Q: The target is an ATPase from Alphaproteobacteria: MRANMQNGTLIKTIFLKATPEKVWSYLTEADKLGEWFHPAKENLKAGSSYALKSASEPDPDCKLCWGEVLKANPFDLLIYSFTHDHLAGHETTVRWDLAPVHGGTQLVMTHSGLEEAADPLGMLASHDAGWDKHFGQLREALT

The starting binder is a nanobody: EVQLVESGGGLVQAGGSLRLSCVASGIIDLGNMIAWYRQPPGNERDWVATIVFTYTNYADSVKGRFTVSRDNAKNTLYLQMNSLEPEDTATYYCWDYLESIWGQGTLVTVSS

Computed backbone of the complex, before any changes:
Amino acid sequence: MRANMQNGTLIKTIFLKATPEKVWSYLTEADKLGEWFHPAKENLKAGSSYALKSASEPDPDCKLCWGEVLKANPFDLLIYSFTHDHLAGHETTVRWDLAPVHGGTQLVMTHSGLEEAADPLGMLASHDAGWDKHFGQLREALT
Amino acid sequence: EVQLVESGGGLVQAGGSLRLSCVASGIIDLGNMIAWYRQPPGNERDWVATIVFTYTNYADSVKGRFTVSRDNAKNTLYLQMNSLEPEDTATYYCWDYLESIWGQGTLVTVSS
């Protein structure tokens, strides 16, 4: 049976010049998330809700995306549900797999559930482009 | 450089209409997610409407009264607001998902 990756699941593999511990801190710590993605109010913690918010004035409390942290195995695996207003509350899942590689980190992001949204191509294309931009910022933050 | 500039705000009586414009510049792709938010005086910024390609979606409070559209030739996003209520009084902002940027806002005041 073939892997079901081509059914509207985004999979991105990037290699970072930072340890898995440092990469993990950038995926889970409130202020570090703001350096490449969006800041959180609190660090992401397994079993808790989270919200990422605008870093910009005039409203730094405006929620941009939110969900629940479903699993957090430090330096190894982070899974959270993910939605925002543009998804109309439609729940998706973002999974982060970390592995050490030659003193750095292989980071694999899997974002599933977008194909089931109201405009599947629009959601896939928009999030594909958005993740590429955020990963560029993540690479810069970790140098 | 990437900018979003809103215009078209003003004073209007309840039941009236206004059309807001958001002009995008730089490399903004209007085919991505672009949205309208509003911030009532003294309150948090709330989502109003989103357009992604041809799909549009609206907050419950504005469904049936507000319509978002775009004109690719003018690189402009519009918000047509009909049957305005005093509760619609706010500064209206457009927001681009990909660049994560806000415009400067345009004030709409709806008098009763």

Where does it sit?

A: Against helical target residues, including D85, H86 and much of L121 to H134, and nearby loops. The nanobody uses its CDRs and framework, numbered here sequentially along the chain. Every structure and effect described comes from prediction, with nothing measured. Each step modifies the template, meaning the best design so far.

Q: What does Y97→F in CDR3 do?

A: Computed binding goes up, and this becomes the template. Tyrosine only grazes the target, whereas phenylalanine rests against its S126 and H127. Binder Y37 also gains a hydrogen bond to target H86. Losing the hydroxyl probably lets the ring settle better.

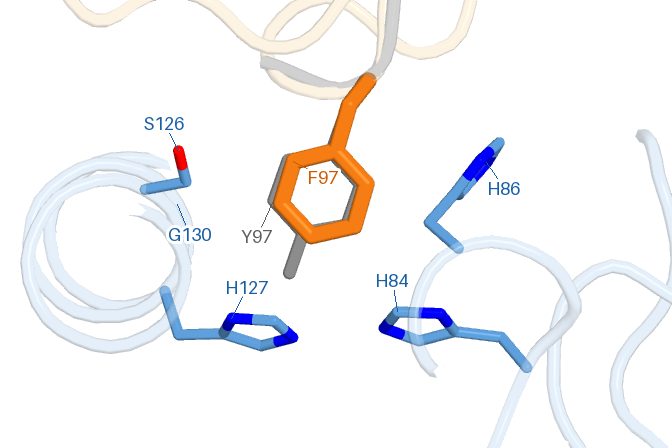
Y97→F, with the old side chain gray, the new one orange, and target residues including S126 and H127 blue. These views use one predicted model apiece and draw its polar contacts as dashes; the discussion ignores those that don't recur across predictions.

Q: And G31→L/V52→L, in CDR1 and CDR2?

A: Computed binding holds about level, so the template stays. Position 31 trades a backbone hydrogen bond to target S126 for contact with A125, while L52 reaches target M123 as well as G122. Binder T54 gains hydrogen bonds to target D119. Gains and losses may cancel.

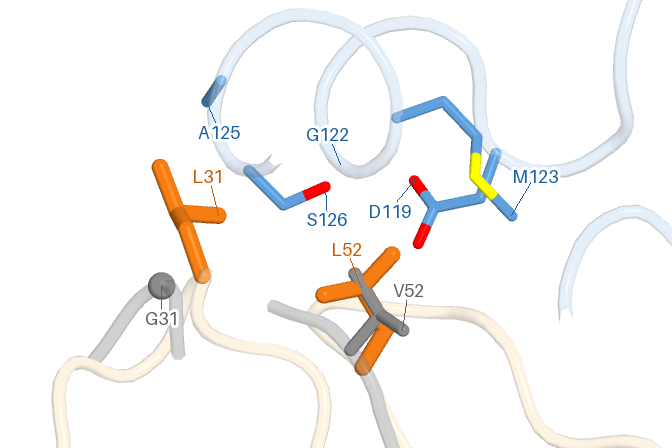
G31→L/V52→L beside target D119, G122, M123, A125 and S126.

Q: What about N57→D/S100→L, in CDR2 and CDR3?

A: Computed binding goes down sharply. In the template, N57 has no consistent contact and S100 just brushes target H38 and H134. The variant cannot be placed reliably, so contacts offer no explanation.

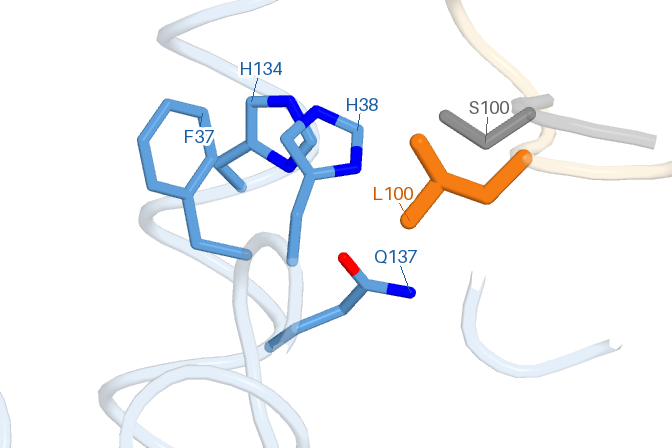
S100→L near target F37, H38, H134 and Q137.

Q: How does F97→R/L98→N in CDR3 fare?

A: It sends computed binding far down, leaving the binder's placement uncertain. The template's F97 lies against target S126 and H127, and its L98 against A129 and K133. Making both hydrophobic residues polar plausibly spoils that fit, though their effects cannot be separated.

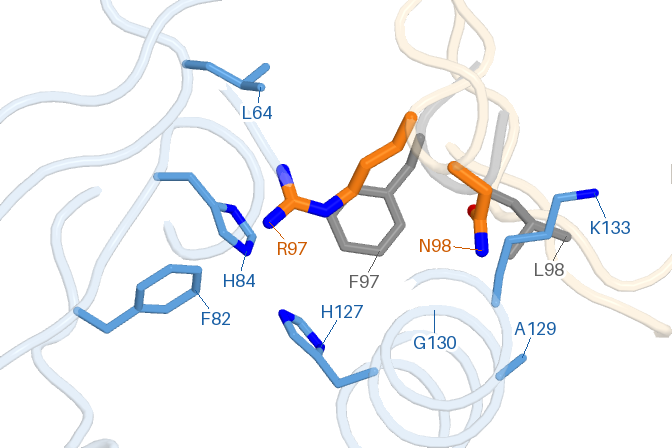
F97→R/L98→N among target residues including H127, A129 and K133.

Q: Suppose the pair is N57→D/S100→H?

A: Computed binding goes down. D57 now skims target A88, and H100 leans on target H38 and H134, hydrogen bonding to the latter. These added contacts do not explain the decline. Since the earlier pair also contains D57, histidine appears better tolerated than leucine at 100 in that background.

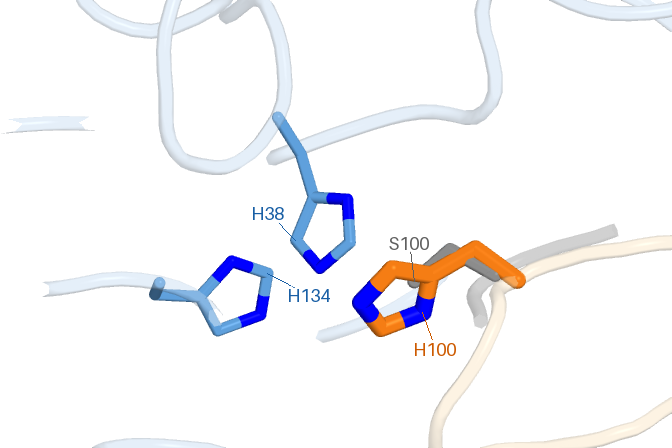
S100→H with target H38 and H134.

Q: What happens with E99→T in CDR3?

A: There is little change in computed binding, and the template keeps E99. Either side chain makes only glancing contact with target K133, which suggests the glutamate's charge contributes little.

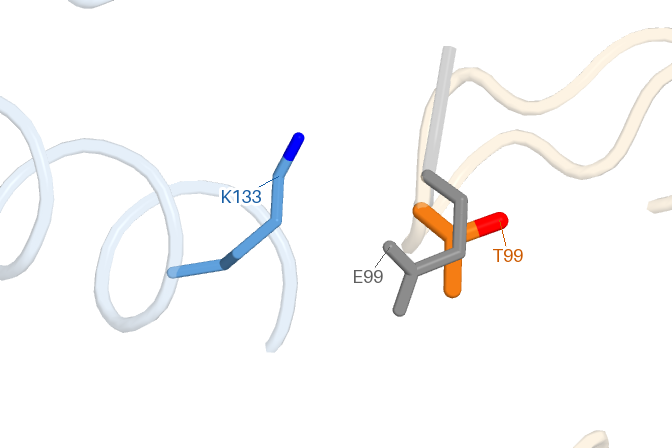
E99→T next to target K133.

Q: And V52→S/S100→G?

A: Down goes computed binding. Position 52 exchanges contact with target G122 for a hydrogen bond to D119, which binder F53 and T54 also bond to. G100 loses serine's light touch on target H38 and H134. Lost packing or a more flexible CDR3 could outweigh the new bonds.

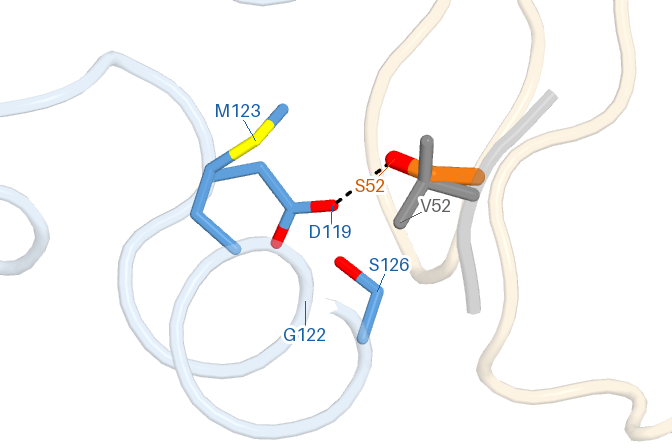
V52→S alongside target D119, G122, M123 and S126.

Q: What does L98→S do alone?

A: Computed binding goes down a long way. Leucine sits against target A129 and K133, while serine barely reaches that helix. Elsewhere, binder M33, F53 and W102 lose contact with target M123, L121 and C62, respectively. Leucine's nonpolar bulk suits alanine and the hydrocarbon stem of lysine, and may steady the wider interface.

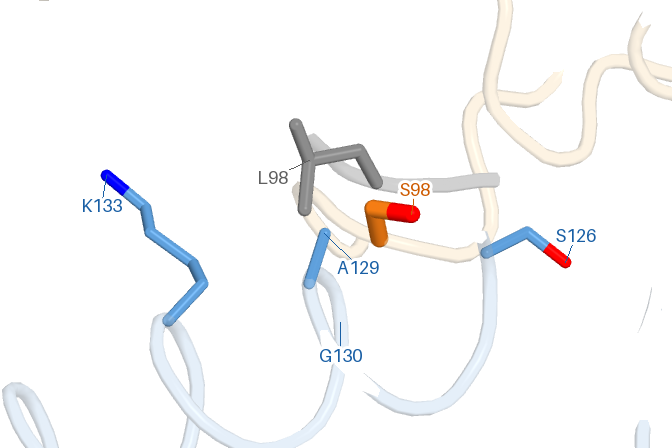
L98→S facing target S126, A129, G130 and K133.

Q: How about M33→D in CDR1?

A: This substitution takes computed binding down. Methionine contacts target H86, M123 and S126, but aspartate keeps only S126. Binder Y37 and T50 also lose their hydrogen bonds to H86. New contacts, from binder A35 to H86 and from the CDR2 backbone to target D119, apparently do not compensate. A charge probably fits poorly in this packed spot.

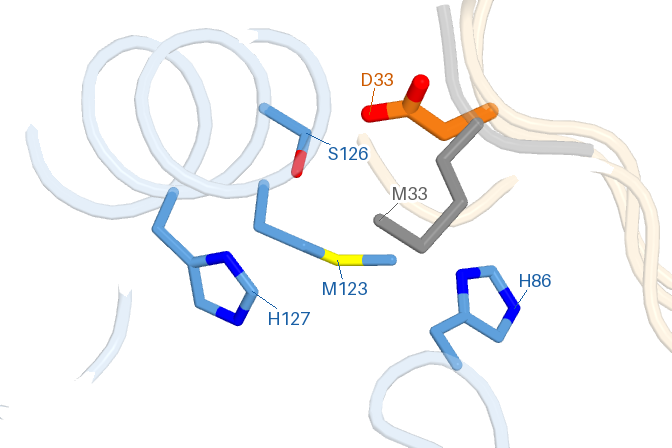
M33→D amid target H86, M123, S126 and H127.

Q: What comes of Y55→L/L98→P, in CDR2 and CDR3?

A: Computed binding goes down steeply, and no dependable arrangement emerges. The substitutions replace a ring lying against target D119 and the leucine against A129 and K133. Proline may also distort CDR3, but this step does not isolate it.

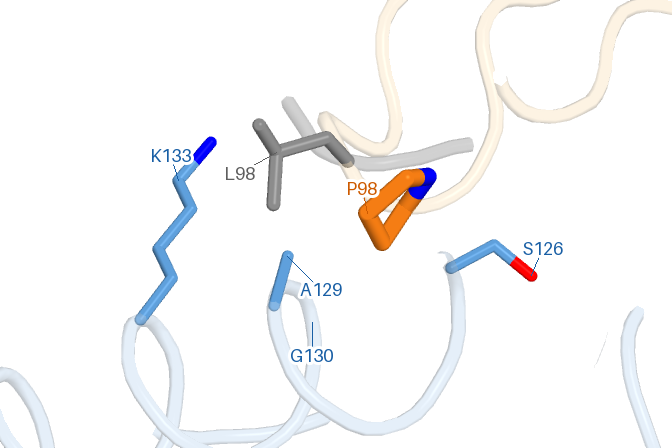
L98→P by target S126, A129, G130 and K133.

Q: And T50→Q in CDR2?

A: Computed binding goes down heavily. Like threonine, glutamine touches and hydrogen bonds to target H86, and it adds a bond to that residue's backbone. Binder M33 gains contact with target H84, while Y37 stops packing against H86. The longer side chain may crowd its neighbors, though the contacts hardly account for so large a loss.

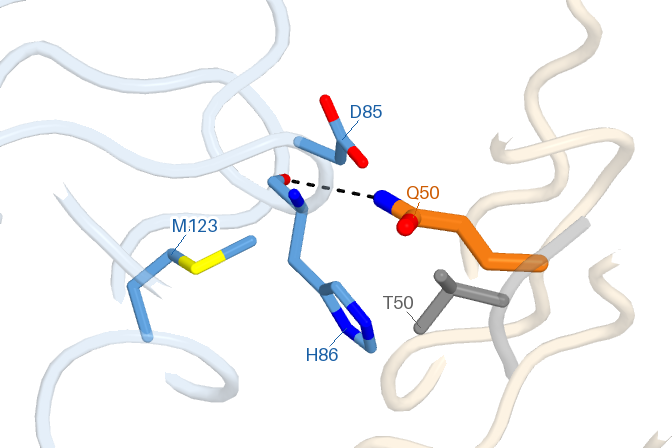
T50→Q with target D85, H86 and M123.

Q: What is the effect of M33→I/F53→R, in CDR1 and CDR2?

A: Computed binding goes up, and both substitutions enter the template. R53 keeps phenylalanine's contacts with target L121 and G122 and adds a salt bridge to D119. I33 retains target H86 and S126 but loses M123, and binder F97 picks up target H84. Arginine's long stem and positive tip seem suited to this patch, although either substitution could supply the gain.

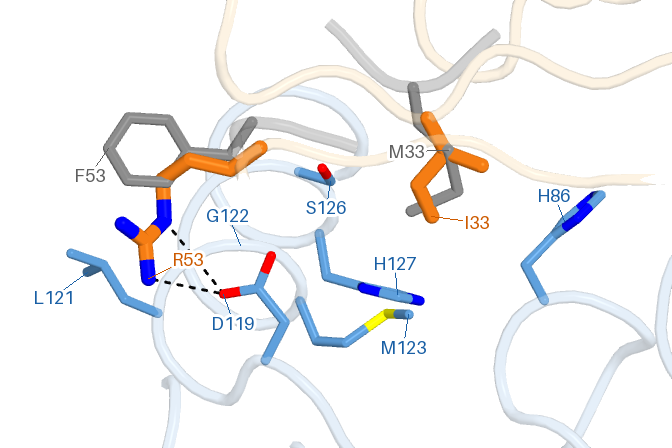
M33→I/F53→R among target residues including H86, D119, L121, G122 and S126.

Q: Where does T54→V/S100→R lead?

A: Computed binding goes far down, with no trustworthy placement. Valine lacks the hydroxyl that T54 in CDR2 offers target D119. Arginine puts bulk and charge where serine lightly meets target H38 and H134. Either could be responsible.

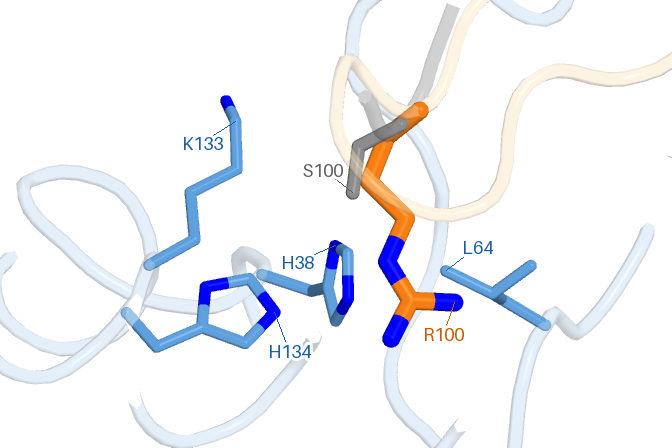
S100→R near target H38, L64, K133 and H134.

Q: What about R53→K/W95→T, in CDR2 and CDR3?

A: That pair drives computed binding down sharply, and the new contacts are too uncertain to read. Lysine keeps the charge but may not reproduce arginine's bridge to target D119. Threonine is much smaller than the tryptophan resting on target L64.

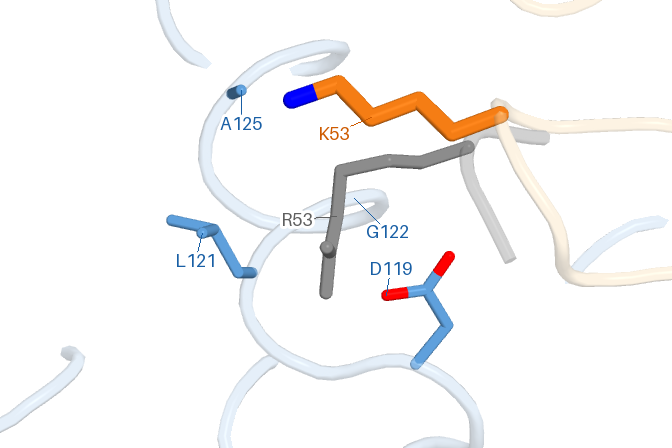
R53→K, overlaid on the template's pose, with target D119, L121, G122 and A125.

Q: What does F97→Y do in this template?

A: Computed binding goes down. Tyrosine keeps contact with target H127 and hydrogen bonds to it, but gives up H84 and S126. Binder I33 gains a backbone bond to S126, and W95 gains contact with target H86. Even so, as in the first step, the site seems to prefer the ring without a hydroxyl.

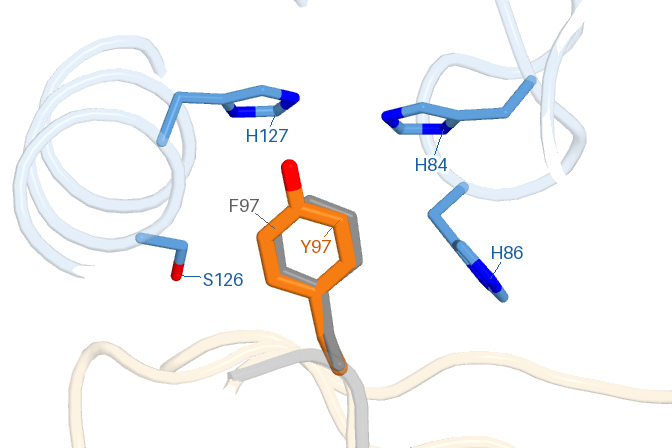
F97→Y beside target H84, H86, S126 and H127.

Q: And L30→D/G31→T in CDR1?

A: With these, computed binding goes up, making this the template. T31 rests against target A125, where the preceding template's glycine has no consistent contact. Position 30 makes no lasting contact as either residue. The added packing may help, but L31 also reaches A125 in an earlier pair without a net gain, so D30 may matter too.

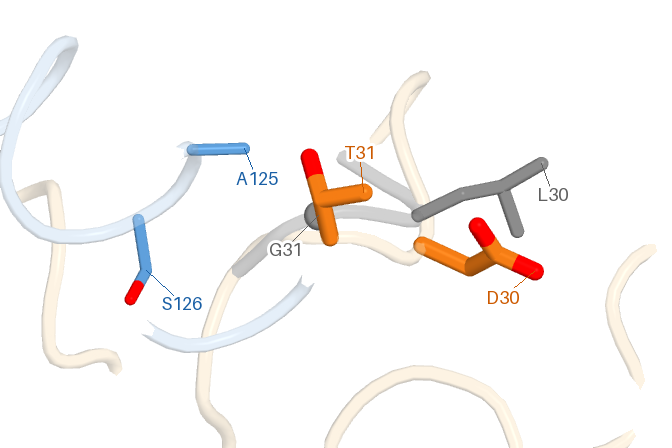
L30→D/G31→T with target A125 and S126.

Q: How does Y55→I/E99→D turn out?

A: Computed binding goes down by a wide margin, so the template stands. I55 keeps target A118 and D119 but loses tyrosine's contact with M123, and binder F97 loses target H86. D99 turns a faint contact with target K133 into a salt bridge. The lost aromatic packing may outweigh that bridge, though neither substitution is tested alone.

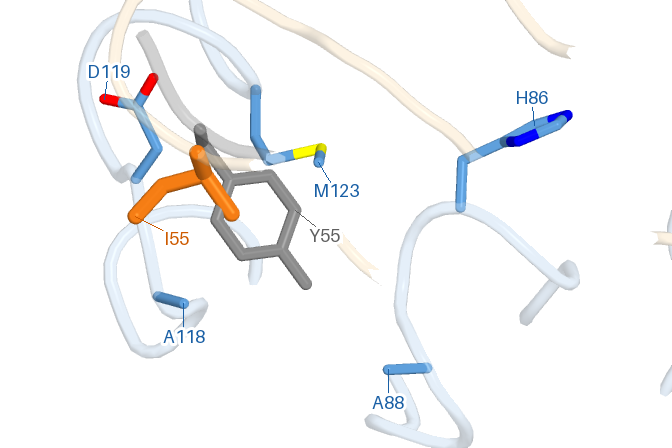
Y55→I near target H86, A88, A118, D119 and M123.

Q: Which design is best overall?

A: The one carrying L30→D/G31→T/M33→I/F53→R/Y97→F, whose computed binding is far above that of the start: EVQLVESGGGLVQAGGSLRLSCVASGIIDDTNIIAWYRQPPGNERDWVATIVRTYTNYADSVKGRFTVSRDNAKNTLYLQMNSLEPEDTATYYCWDFLESIWGQGTLVTVSS

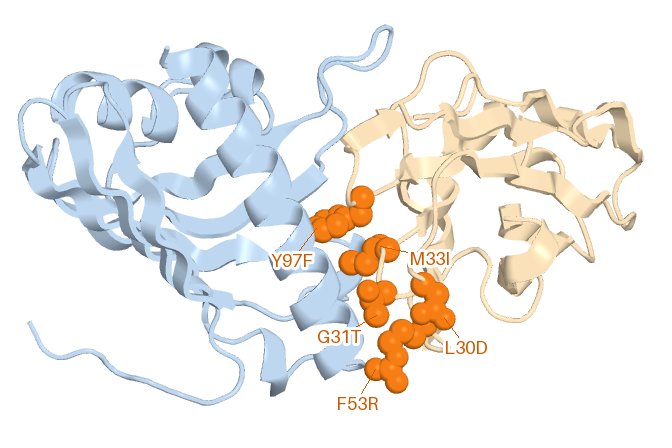
The whole complex, with the target pale blue, the binder pale orange and side chains that differ from the start as orange spheres.

Q: What does this target want from a binder?

A: The predictions favor close hydrophobic packing around target H86 and the helix bearing S126. Single substitutions give the clearest evidence: phenylalanine over tyrosine at binder position 97, leucine over serine at 98, a nonpolar residue over aspartate at 33, and compact threonine over glutamine at 50.

Paired substitutions suggest, less firmly, keeping R53, T54 and aromatic Y55 around target D119, W95 against target L64, D30 with T31 in CDR1, and serine at 100. Position 99 tolerates threonine. Framework residues Y37, R45, W47 and W102 also carry the modelled interface, though none is varied.

The predictions argue against making the hydrophobic positions polar or trading packing for extra hydrogen bonds or salt bridges: several variants gain such bonds while their computed binding goes down.